User: How does this 64-residue minibinder sit on its target, a cupin domain-containing protein from Bacillota?

Target: MKDVKDQIGFYPVEGTKGREAKLFYKLNDENGLKMISGKRTPALLSIWCSNDLVQFGTIKILSGGAGPWQTEYDRHKGDAVFYIAEGTLTFFLKERKETYVVQQGDFMFIPEGEDYKIINYYAGTAKAVFAIAPQF

Starting design: GMKEKVYKIKKVLEENGMEADYAALMILEILDEGDIEKALKTIRKIMMFMPPETKREIEEVLNE

Co-folded model of the target and the binder:
Amino acid sequence: MKDVKDQIGFYPVEGTKGREAKLFYKLNDENGLKMISGKRTPALLSIWCSNDLVQFGTIKILSGGAGPWQTEYDRHKGDAVFYIAEGTLTFFLKERKETYVVQQGDFMFIPEGEDYKIINYYAGTAKAVFAIAPQF
Amino acid sequence: GMKEKVYKIKKVLEENGMEADYAALMILEILDEGDIEKALKTIRKIMMFMPPETKREIEEVLNE
């Protein structure tokens, strides 16, 4: 069984091969690559698509938890956008020491190279849909 | 002082099962830069939609 991390950048298929073959596919949370970060209050990731151009998926953060990854802070080579589908999430931006509280129905843009963290200080599980370009 | 209040808020968050280290670190760094107003604004932002009991506990610390 392949390790999930080996599939980052190549899910459901390698991007160039998929585009050349004109593959179309329906994606959902059930069939996404599942990743868990954190030890006490996990962030649950479901990556629906990950290739050389785009990464798209969901993250669920339990009340009191932090994400997206298990590292101290997260940063990406490309831009990221989070859509808050359920609940509320606090975004901490390390270098500028800025805080954004993003409610259900709103979006948060994280420019490339910025260190950030997401924390659920609120009741219930929060869910965000994210797009990152390029992949992790 | 204000740093003491940040440590008390950190404890409130921990007692309510919330990740508290990132918040405390960031707010303490803001205070080290001398920006008390930004530190308070940050606290007010993160607590705004918290459960009422947690919000009340943090407000009690701020009003000491």

Expert: Its second and third helices lie across the target's strands. Binder Y22, A23, M26 and I46 surround target F92, while binder E29, I30, E33 and K38 gather around target K97. Two binder loops reach target Y121. These structures and all outcomes come from a computer model's assessment of the interface, with nothing measured in the laboratory.

User: The start is our first incumbent, the design to beat. Its Y22, in helix 2, contacts target E72, Y73, F92, K117 and I119 and hydrogen-bonds to the target backbone. What does the edit Y22D do?

Expert: Predicted binding is about the same, so Y22 stays. D22 forms salt bridges with target K39 and K117, which may offset the lost ring contacts.

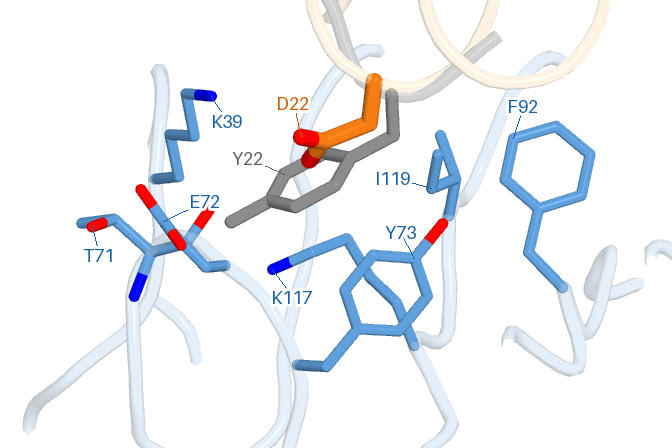
Y22D, with the old side chain gray, the new one orange, and target residues including K39, F92 and K117 blue. Throughout, dashed lines are the polar contacts of just the one model drawn; the text follows the consensus of the predictions, so the two can differ.

User: K45, in helix 3, hydrogen-bonds to the backbone of target T99. What about K45R?

Expert: The calculation has no real preference, and the incumbent stands. Arginine keeps that bond and reaches target V101, apparently filling the same role.

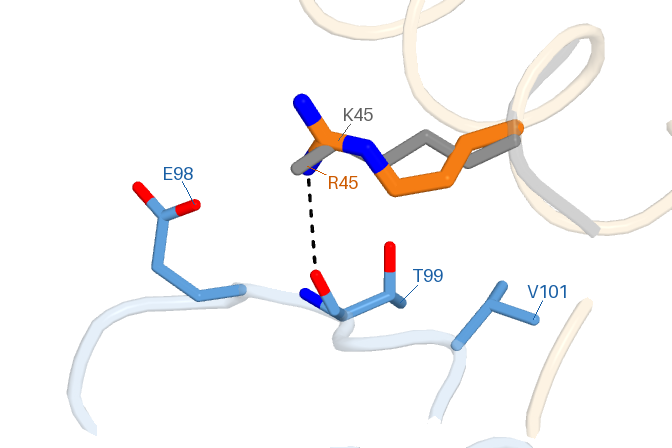
K45R beside target E98, T99 and V101.

User: M26, in helix 2, rests against target F92 and K97. How does M26K fare?

Expert: It is disfavored by the calculation. K26 keeps F92 and bonds to the backbone of target L93 and R96, but binder K38 loses its hydrogen bonds. Another positive charge probably suits this lysine-rich spot poorly.

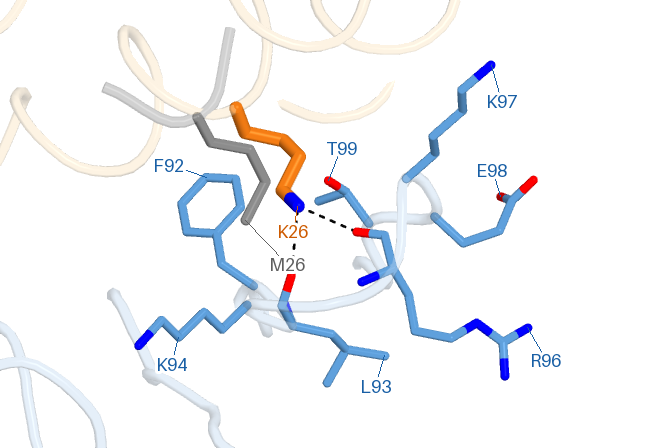
M26K among target F92, L93, R96 and K97.

User: The next trial pairs I30S with M50L. I30, in helix 2, touches target K97, and loop residue M50 touches target Y121 and Y122.

Expert: Predicted binding is far weaker. No reliable pose emerges, so there are no new contacts to read, and either edit could be responsible.

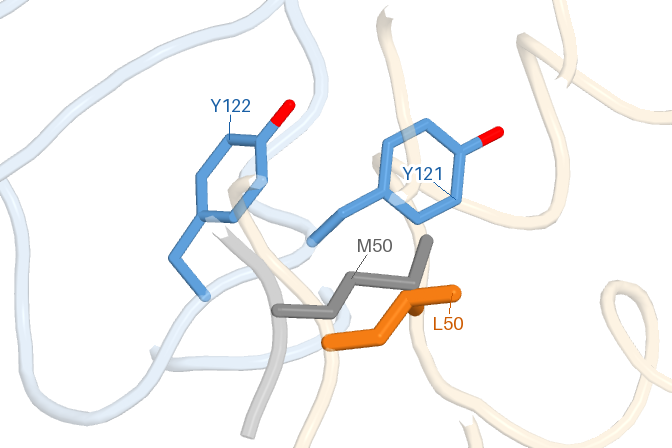
M50L overlaid on the incumbent's pose, near target Y121 and Y122.

User: Loop residue E19 lies against target A66 and I119, and its backbone bonds to target G64 and Y121. What happens with E19Y?

Expert: Little changes in predicted binding, and E19 stays. Tyrosine loses I119 but keeps A66 and both backbone bonds, which may be enough here.

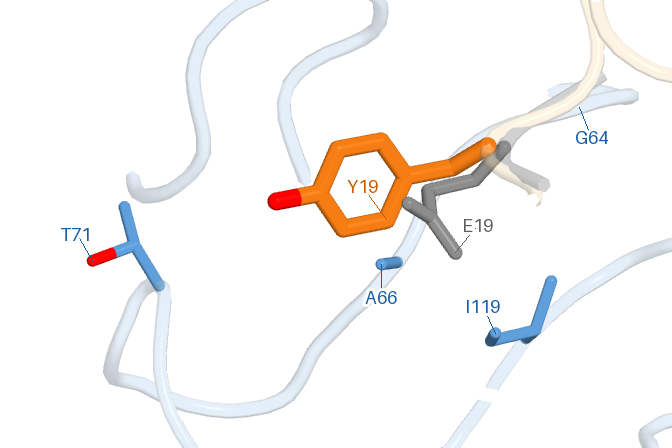
E19Y near target G64, A66 and I119.

User: And A23S with K38G? A23, in helix 2, touches target F92. K38, in helix 3, lies against target K97 and bonds to the backbone there and at R96.

Expert: The pair is about neutral in the calculation and is not kept. S23 retains F92 and hydrogen-bonds to target Y121, while G38 makes no lasting contact. A gain may be balancing a loss.

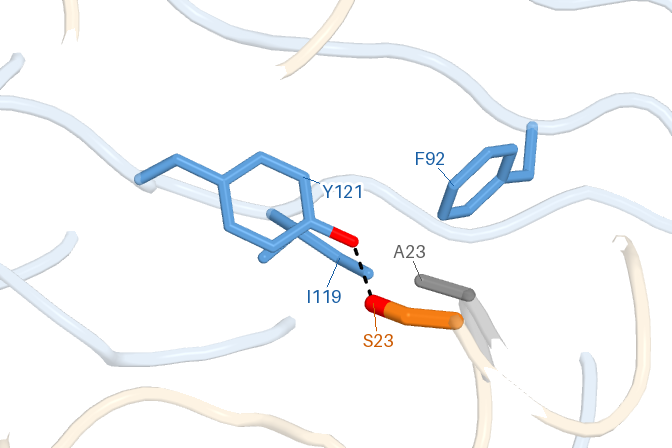
A23S with target F92, I119 and Y121.

User: E29, in helix 2, touches target K97, and loop residue F49 touches target V101, Q103 and Y122. What about E29K plus F49W?

Expert: The calculation strongly disfavors them and cannot place the binder with confidence. Lysine might repel target K97, or tryptophan might be too bulky, but this trial cannot separate the two.

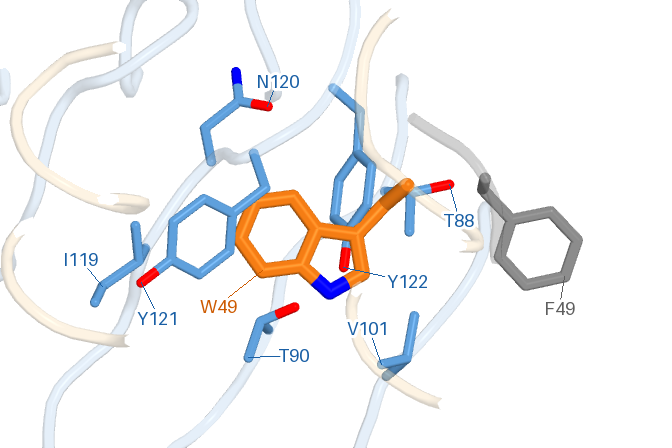
F49W overlaid on the incumbent's pose, near target T88, V101 and Y122.

User: What of M26F with L40E? M26 meets target F92 and K97, while L40, in helix 3, has no consistent partner on the target.

Expert: Predicted binding is stronger, and both edits enter the incumbent. F26 keeps those contacts and adds target E98 and T99, while E40 stays off the interface. The broad ring plausibly covers the strands better, though neither edit is tested alone.

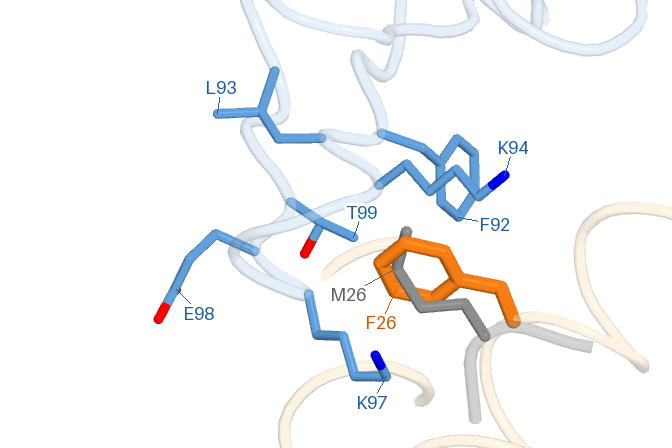
M26F among target F92, K97, E98 and T99.

User: Binder K38 still bonds to the backbone of target R96 and K97. How does K38I do?

Expert: It is heavily disfavored by the calculation. Isoleucine's side chain cannot donate those bonds and finds no stable contact. Glycine is tolerated alongside A23S in the starting design, so the branched shape or the differing neighbors may matter too.

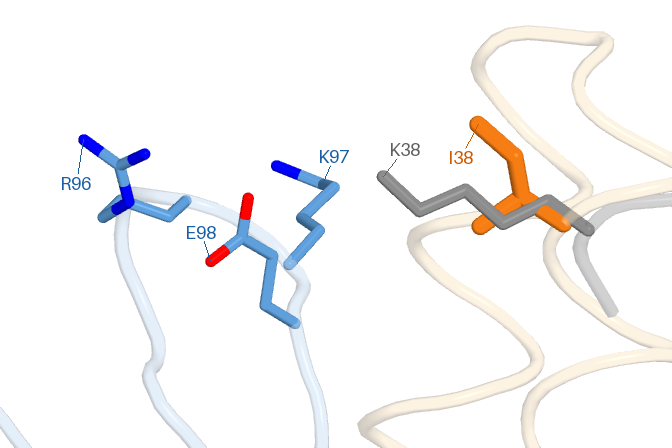
K38I beside target R96, K97 and E98.

User: D21, in helix 2, has no regular contact with the target. What does D21M do?

Expert: Predicted binding weakens. M21 only grazes target E72, while binder Y22 loses target F92 and binder F26 trades target T99 for L93. The helix may be sitting differently.

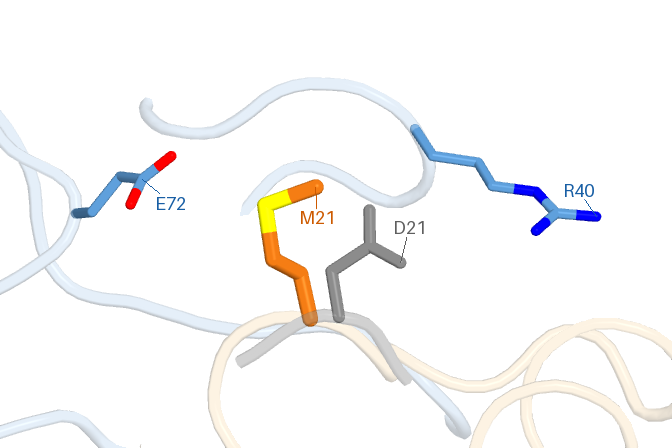
D21M near target R40 and E72.

User: E33, also in helix 2, forms a salt bridge with target K97. And E33Y?

Expert: Computed binding is much weaker, with no dependable pose. Removing a negative charge beside K97, or crowding it with a ring, could explain that.

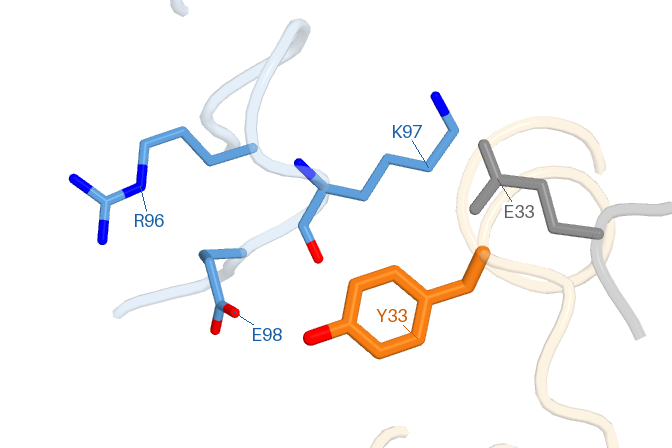
E33Y overlaid on the incumbent's pose, by target R96, K97 and E98.

User: Binder Y22 now touches target E72, Y73, F92, K117 and I119 without hydrogen bonds. What about Y22H?

Expert: The calculation puts it level with the incumbent, which stays. Histidine keeps all those contacts except E72, suggesting a smaller ring suffices.

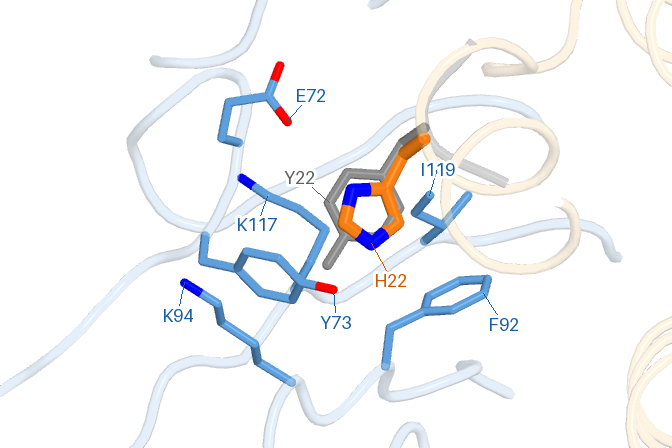
Y22H among target Y73, F92, K117 and I119.

User: Binder A23 sits against target F92. How does A23P fare?

Expert: It is favored by the calculation and joins the incumbent. P23 touches both F92 and target I119, and binder D21 and E29 gain salt bridges to target K39 and K97, respectively. Proline adds compact nonpolar surface and, early in a helix, may steady the backbone.

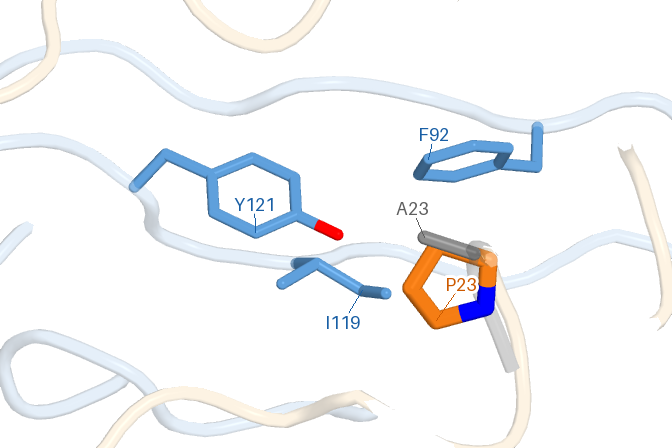
A23P with target F92, I119 and Y121.

User: Given that salt bridge from binder E29 to target K97, what does E29D do?

Expert: Predicted binding hardly moves, and E29 remains. The shorter aspartate just brushes K97, so this particular bridge seems dispensable.

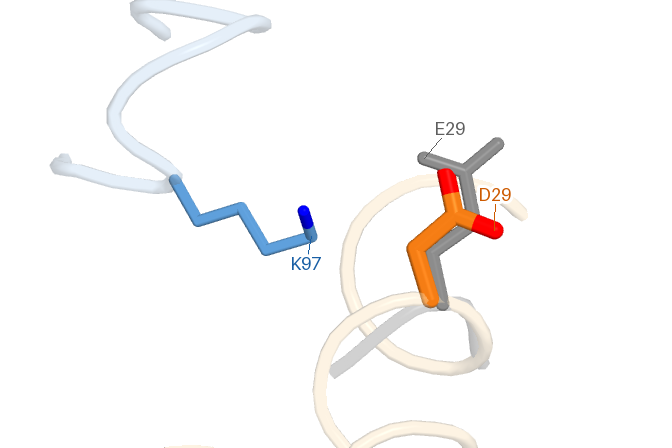
E29D beside target K97.

User: E14, in helix 1, bonds through its backbone to target R40. And E14M?

Expert: The calculation is indifferent, so the edit is dropped. M14 has no persistent target contact, which suggests the bond contributes little.

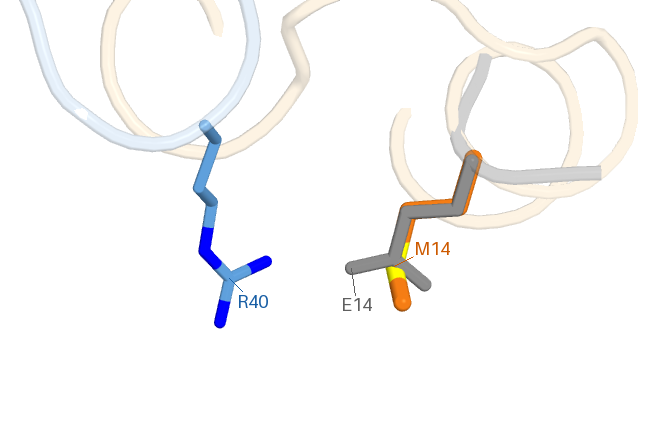
E14M near target R40.

User: Binder E19 currently touches target A66 and I119 and shares a backbone bond with target G64. What about E19Q?

Expert: Predicted binding is far weaker. Q19 keeps only the G64 bond, binder D21 loses its bridge to target K39, and binder P23 loses I119. Charge alone is a doubtful explanation, since uncharged tyrosine is tolerated in the starting design. Tyrosine keeps A66, so the loop's seating may matter more.

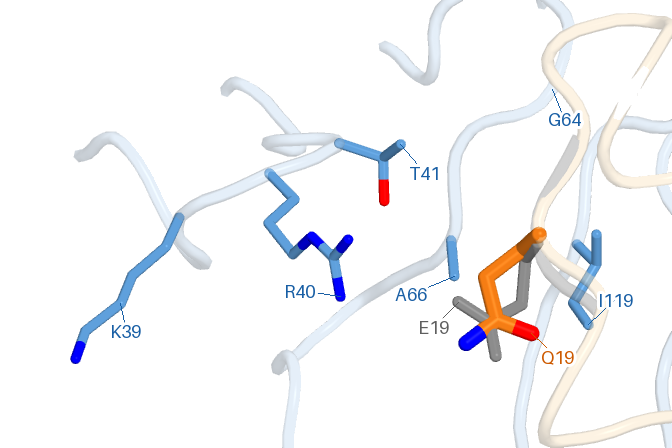
E19Q among target K39, G64, A66 and I119.

User: Binder F49 now lies against target T88, V101 and Q103. How does F49Y compare?

Expert: It roughly ties in the calculation and is not adopted. Tyrosine keeps those contacts and hydrogen-bonds to Q103, perhaps only repaying the cost of taking its hydroxyl out of water.

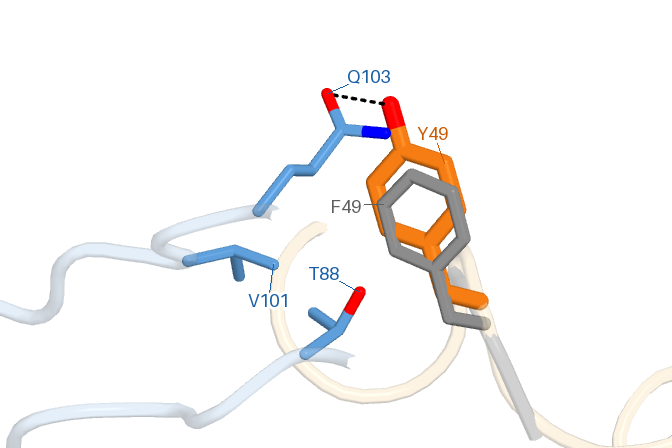
F49Y with target T88, V101 and Q103.

User: Next come L13F and K45Q together. L13, in helix 1, skims target Y121, and K45 touches target T99 and bonds to its backbone.

Expert: The calculation disfavors the pair. F13 makes no sustained contact, Q45 keeps the backbone bond and adds another to T99, and binder P51 loses target A123. The contacts do not show which edit is responsible.

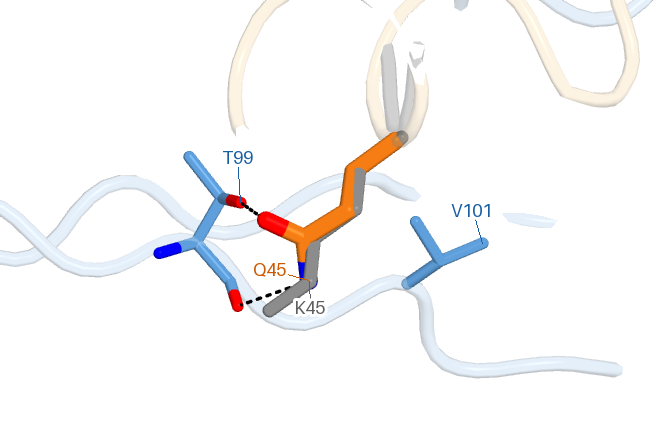
K45Q beside target T99 and V101.

User: What about F49P, replacing the ring that meets target T88, V101 and Q103?

Expert: Predicted binding is stronger, making this the incumbent. P49 keeps T88 and exchanges the others for target Y121 and Y122, while binder M48 takes over V101. Proline may shape the loop after helix 3 to fit against the two tyrosines.

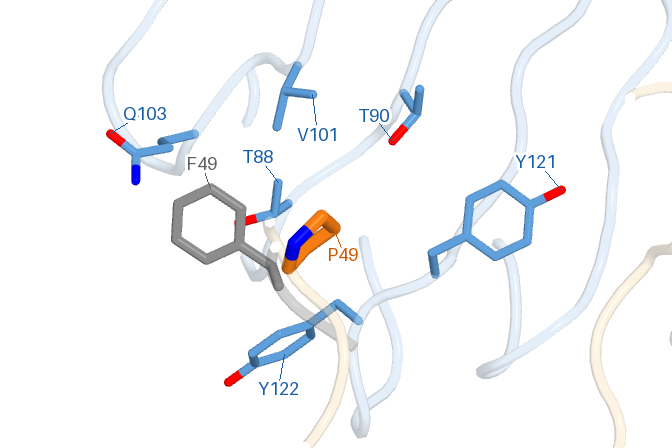
F49P among target T88, V101, Y121 and Y122.

User: Which design comes out best overall?

Expert: The one carrying A23P, M26F, L40E and F49P, with a confidently modelled interface and far stronger predicted binding than the start.

Final design: GMKEKVYKIKKVLEENGMEADYPALFILEILDEGDIEKAEKTIRKIMMPMPPETKREIEEVLNE

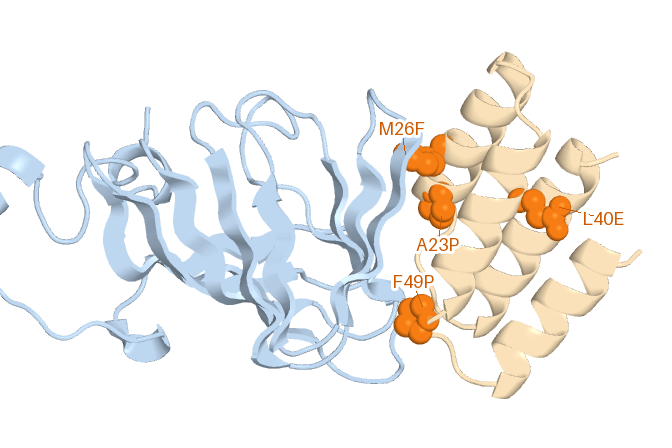
The final complex, with the target pale blue, the binder pale orange, and side chains that differ from the start as orange spheres.

User: What does this target want from a binder?

Expert: The predictions favor nonpolar cover over target F92, I119 and Y121, with polar partners around target K97. On the binder, that means proline at 23 and 49 and probably phenylalanine at 26, supported by M18, I46 and M50. They also favor keeping lysine at 38 to bond with the target backbone, glutamate at 19 seated against target G64 and A66, and glutamate over tyrosine at 33, although E33 is not among the final contacts. Binder position 22 accepts a ring or aspartate, 29 either acid, and 45 lysine or arginine.

The predictions argue against lysine at 26, isoleucine at 38, glutamine at 19 and methionine at 21. The combinations I30S with M50L, E29K with F49W, and L13F with K45Q are also disfavored, though that evidence applies only to the pairs.